# Nanobody edits at the surface of an archaeal acetyl-CoA decarbonylase/synthase subunit

## Sequences and site

The target, subunit epsilon of the archaeal acetyl-CoA decarbonylase/synthase complex: MATDPWQRAEIPGPVKASVITKSDVVVALLKKAKRPILVVGHEAAKMDIGGEKLIDYIIRLAKAKNIPVVATAHTIKEFVDRGYTPAAWMPAVDIGQRLLDPEWKGLDGQGQYDLALFVGMPYYMEWVILASLKHYALNTKTISLDRYFQPHATWSFPNLSVDEYRKRLKEVLEKLGGE

The starting binder, a nanobody (VHH): QVQLQESGGGLVQAGGSLRLSCAASGSISSISNMGWYRQAPGKEREFVAGIESDGDTLYADSVKGRFTISRDNAKNTVYLQMNSLKPEDTAVYYCAVFVVSRIGPGSKRVKLNFYWGQGTQVTVSS

The site centers on a largely helical stretch of the target that presents Y123, Y124, M125, W127, V128 and Y136. Beside it lie Q97, L100 and a loop carrying the acidic D101 and E103. Initially, the binder's CDR1 lies by target V128 and S132, CDR2 covers W127, and CDR3 reaches from M125 to the acidic loop. Binder framework residues Y37 and F47 rest against target Y124.

All structures and all effects of sequence changes are computed predictions, not measurements. Residues are numbered sequentially along each chain, without an antibody numbering scheme, and every edit is made in the binder.

## CDR1 and CDR2 along the helical stretch

Trial 1, L58P in CDR2, is predicted to bind worse than the starting design. The leucine lies against target Y123, Y124 and W127, whereas the proline variant cannot be placed reliably on the target. Proline has less reach and constrains the backbone, and either property could disturb the fit against these rings.

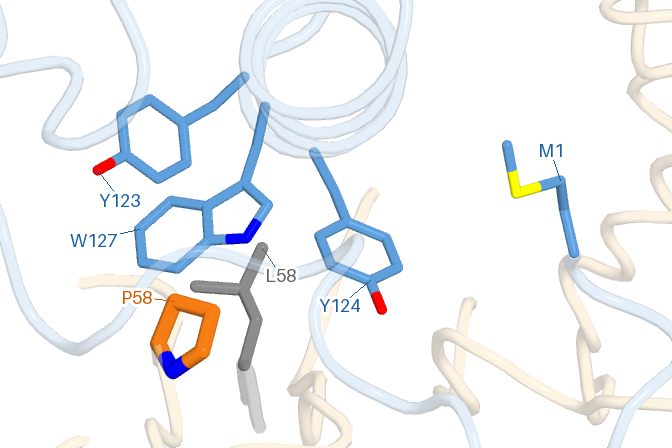
L58P with target Y123, Y124 and W127, showing the old side chain in gray, the new one in orange and target residues in blue. Dashes in these pictures mark polar contacts in a single prediction; the text counts only contacts that most of the models share.

Trial 2, S32I in CDR1, is predicted to be neutral and is not kept. The serine's hydrogen bond to target S132 gives way to a nonpolar contact between the isoleucine and target Y136. The two interactions may be of similar value at this position.

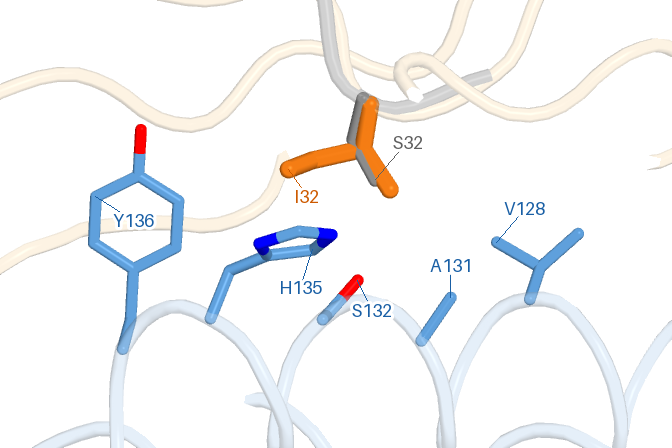
S32I near target S132 and Y136, with the old binder superimposed on the new pose.

Trial 3, E52D in CDR2, is expected to enhance affinity. The glutamate contacts target W127 and A131 and forms a hydrogen bond with H135. Aspartate, shorter by a methylene group, stays against W127 and bonds to target H152 instead. Binder N33 and F98 also gain contact with target Y124, the former with a hydrogen bond, so the shorter acid may let neighboring loops settle more favorably. E52D is carried forward as the best design so far.

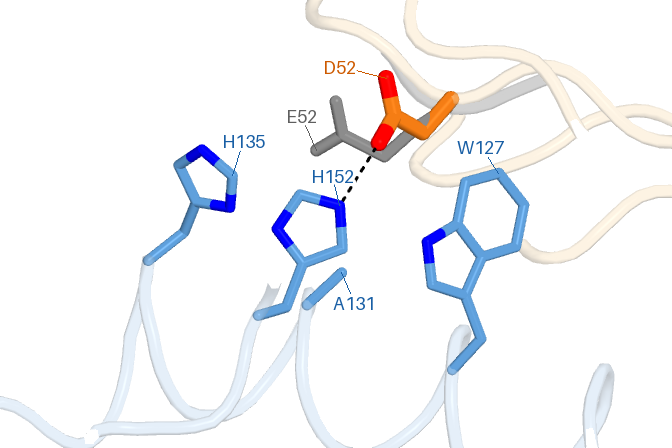
E52D among target W127, A131, H135 and H152.

## CDR2 and CDR3

Trial 4, D52A/T57I/F98W, sends computed binding down relative to the E52D design. In CDR2, A52 still touches target W127 but cannot form the hydrogen bond to H152. I57 only grazes W127, and the backbone hydrogen bond between T57 and target E10 is lost. In CDR3, W98 retains target M125 and V128 but exchanges Y124 for V93.

Elsewhere, binder D54 gains a salt bridge to target K134, while N33 leaves target Y124 and R109 loses its salt bridge to target E103. The cost cannot be assigned to any one edit.

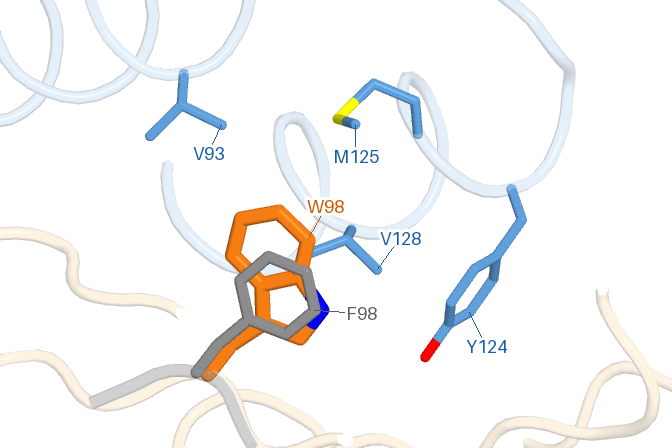
F98W with target V93, Y124, M125 and V128.

Trial 5 applies L58P to the E52D design and is predicted to be strongly deleterious. The proline touches target Y123 and W127 but not Y124, and the binder shifts on the target. Binder N33 loses its hydrogen bond to Y124, and F98 loses contact with the same ring. New hydrogen bonds from binder M34 and D52 do not appear to compensate, which suggests that leucine helps set the position of the whole binding face.

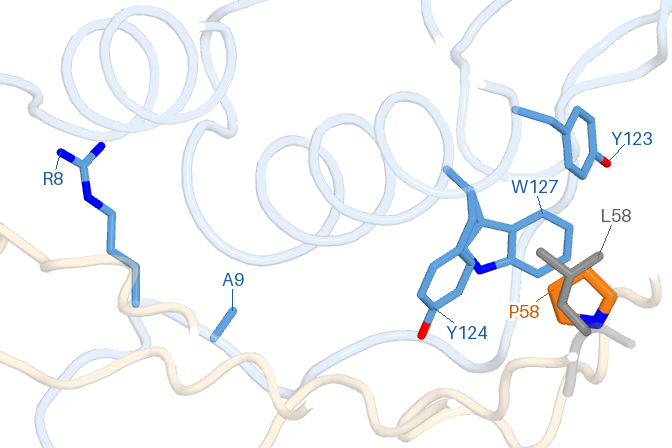
L58P beside target Y123, Y124 and W127.

Trial 6, D52I/V100A/V110I, is predicted to bind far worse. Before the edits, D52 bonds to target H152, V100 contacts target Y136, and V110 contacts target L100 and Y136. The variant has no dependable pose, so its contacts cannot be compared. Loss of the acid at 52 and altered packing by the two CDR3 residues are both plausible causes.

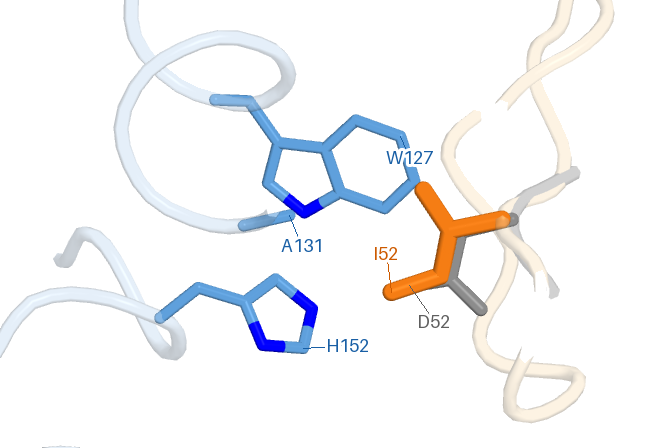
D52I with target W127, A131 and H152.

Trial 7, S107P in CDR3, is expected to reduce affinity sharply. The serine has no consistent contact with the target, yet with proline the binder's placement becomes uncertain. Contacts do not explain the result, although proline may restrict a loop shape that nearby residues need.

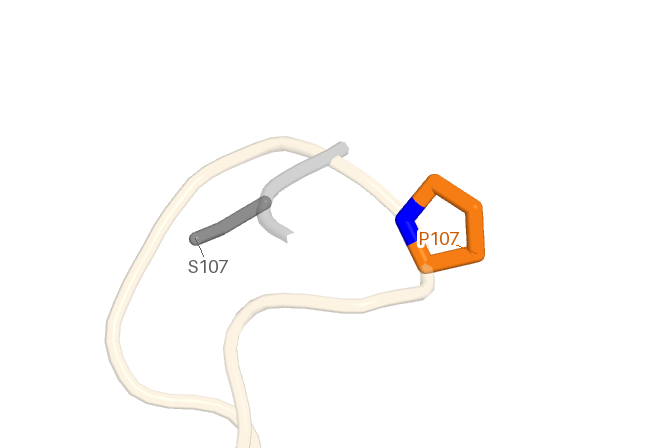
S107P, with the variant superimposed on the earlier design's pose and no target residue near enough to draw.

Trial 8, D56G in CDR2, is predicted to be beneficial. In the E52D design, D56 lies against target I11, while glycine only brushes E10, I11, P12 and W127. Binder L58 gains a contact with target R8. Removing a negative charge near target E10, or giving the turn more backbone freedom, could account for the gain. The best design so far is now E52D/D56G.

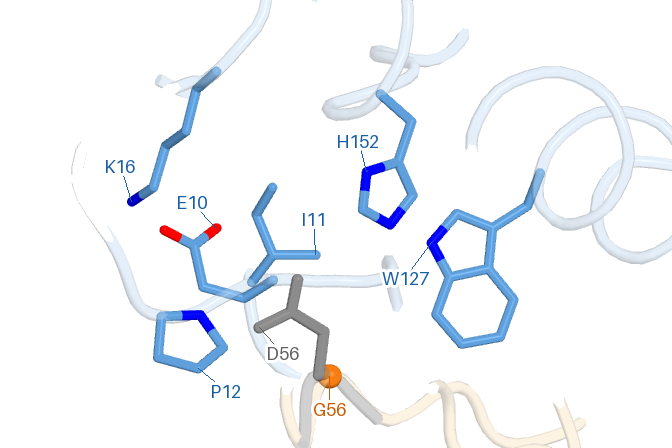
D56G near target E10, I11, P12 and W127.

## The face around target Y124 and W127

Trial 9, N33F/L58P/S107P, lowers computed binding by a large margin. In CDR1, N33 contacts target Y124 and V128 and forms a hydrogen bond to Y124, whereas F33 lies against W127 and V128. L58 spans target R8, A9, Y123, Y124 and W127, but P58 keeps only W127. P107 gains a contact with target E103, and binder F98 loses target Y124 and M125. Each proline is already predicted to be harmful alone, so this result says little about F33.

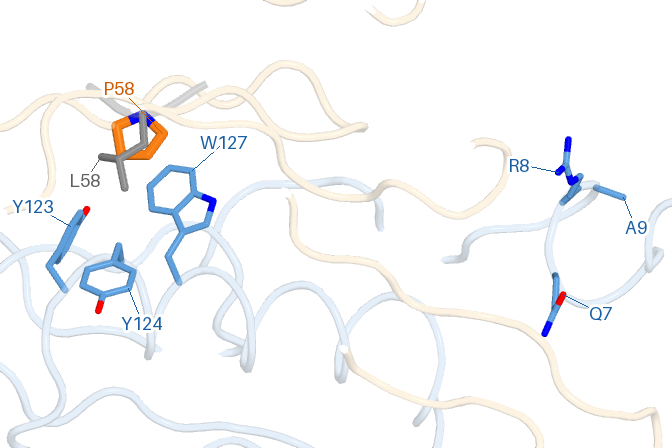
L58P with target R8, A9, Y123, Y124 and W127.

Trial 10, L58P/F98Y/V110Y, is also predicted to bind much worse. P58 holds target Y124 and W127 but gives up R8, A9 and Y123. Y98 retains target Y124 and V128 while losing M125, and Y110 retains target Y136 while losing L100. Binder N33 also separates from target Y124. The thinner hydrophobic contact fits the outcome, but this trial does not distinguish the effects of the tyrosines from that of the proline.

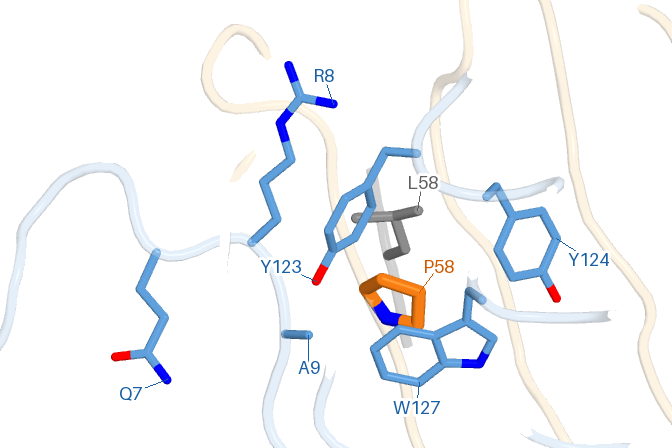
L58P against target Y124 and W127, with R8, A9 and Y123 also shown.

Trial 11, S32I/N33F/L58P, is expected to reduce affinity. S32 makes only slight contact with target S132 in this background, and I32 likewise just skims that part of the surface. F33 again exchanges target Y124 for W127, and P58 again loses target R8, A9 and Y123. The binder shifts, with D54 gaining a salt bridge to target K134 and F98 leaving target Y124. Given its behavior alone, L58P is the likeliest source of the decline, and E52D/D56G remains the best design so far.

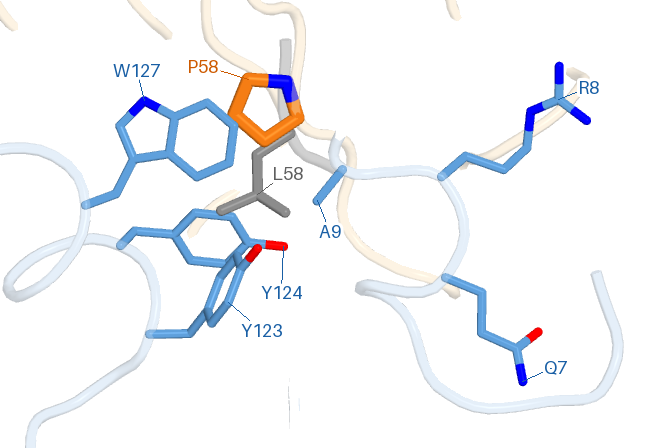
L58P and the surrounding target residues R8, A9, Y123, Y124 and W127.

## CDR3 and its neighbors, from target V128 to the acidic loop

Trial 12, V110Y, leaves computed binding about unchanged and is not kept. The valine touches target L100 and Y136, while the tyrosine touches only Y136. Binder L112 also loses contact with L100. A broader aromatic surface against Y136 may offset these losses.

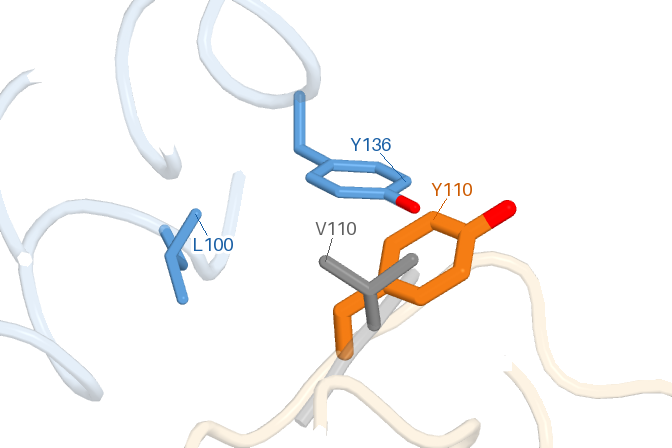
V110Y with target L100 and Y136.

Trial 13, N33F/K108R/V110Y, is predicted to bind better. F33 gives up the asparagine's hydrogen bond to target Y124 and rests on W127 and V128, a nonpolar surface suited to a phenyl ring. K108 has no persistent target contact, but R108 lies against target P102 and forms a salt bridge with E103. Y110 again keeps target Y136 and loses L100.

Binder D52 gains a hydrogen bond to target W127, and R109 and L112 gain contacts with target D101 and G96, respectively. Binder L58 loses target R8, and F98 loses Y124 and M125. Since V110Y is neutral alone, F33 or R108 may supply the gain, but neither is isolated and the edits may cooperate. All three are carried forward into the best design so far.

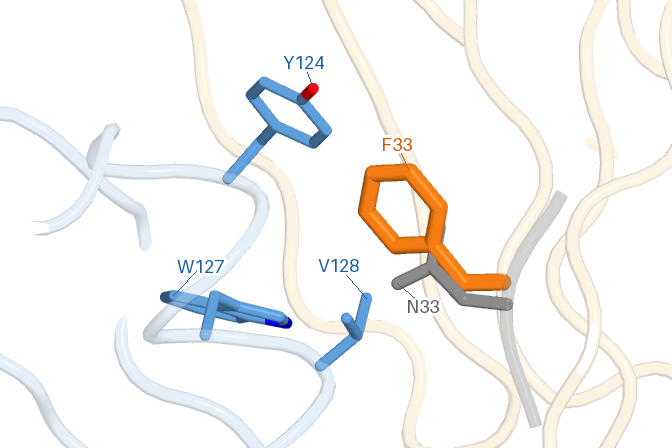
N33F with target Y124, W127 and V128.

Trial 14, F98Y, is predicted to be very harmful. The phenylalanine contacts target V128, and the tyrosine keeps that contact and adds M125. Farther along CDR3, however, R108 loses target P102 and L112 loses target G96 and L100. The local contacts do not explain so large a decline. One possibility is that the added hydroxyl fits poorly in this nonpolar area and displaces the loop.

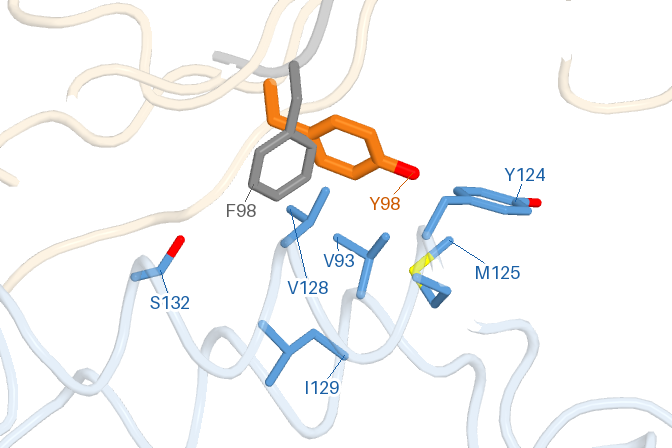
F98Y among target V93, Y124, M125 and V128.

Trial 15 applies S107P to the same background, and computed binding goes down. The serine is again free of lasting target contacts, and the proline only brushes target P102. Binder R108 loses its salt bridge to target E103, although R109 gains one and K111 meets target Q97. As in trial 7, an effect on loop shape is a reasonable inference.

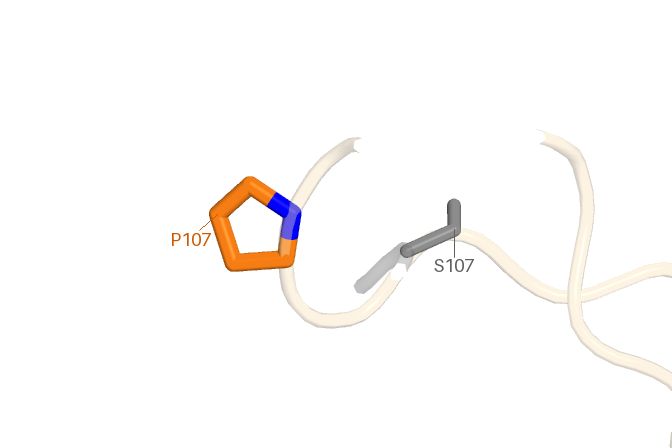
S107P, with no target residue close enough to be shown.

## The complete interface

The best design overall is that of trial 13, which carries N33F/E52D/D56G/K108R/V110Y. It is predicted to bind far better than the starting nanobody, and its interface is modelled with confidence.

Its sequence: QVQLQESGGGLVQAGGSLRLSCAASGSISSISFMGWYRQAPGKEREFVAGIDSDGGTLYADSVKGRFTISRDNAKNTVYLQMNSLKPEDTAVYYCAVFVVSRIGPGSRRYKLNFYWGQGTQVTVSS

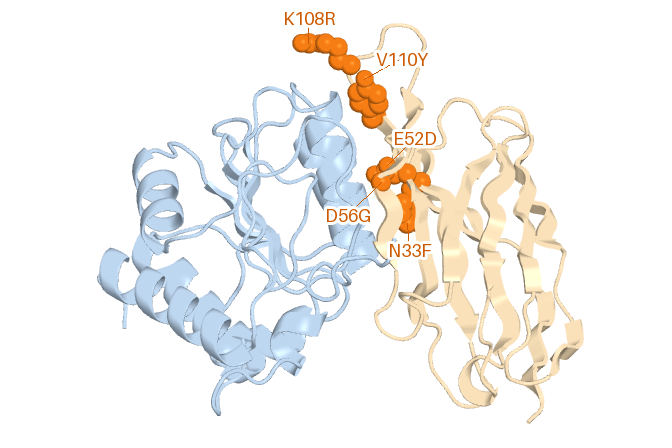
The final complex, with the target in pale blue, the binder in pale orange and side chains that differ from the start as orange spheres.

## What the target wants from a binder

The predictions favor hydrophobic and aromatic cover over target Y123, Y124, M125, W127 and V128. Binder L58 and F98 have the clearest support from single edits, and F33, Y37, F47 and F114 complete this face. Binder V100 and Y110 meet target Y136, with valine serving about equally well at 110. L112 lies against target G96, Q97 and L100 and makes a backbone hydrogen bond to Q97.

Around this core, the predictions favor a short acid at binder position 52, bonded to target W127 and H152, and glycine over aspartate at 56. Binder D54 bonds to target H135. Arginines at 108 and 109 pair with target E103 and D101, although their individual contributions are untested.

The predictions argue against proline at binder position 58 and tyrosine at 98. They also disfavor proline at 107, even though the serine there makes no steady contact with the target. Nonpolar residues at 52 and tryptophan at 98 appear only in unfavorable combinations, so the evidence against them is weaker.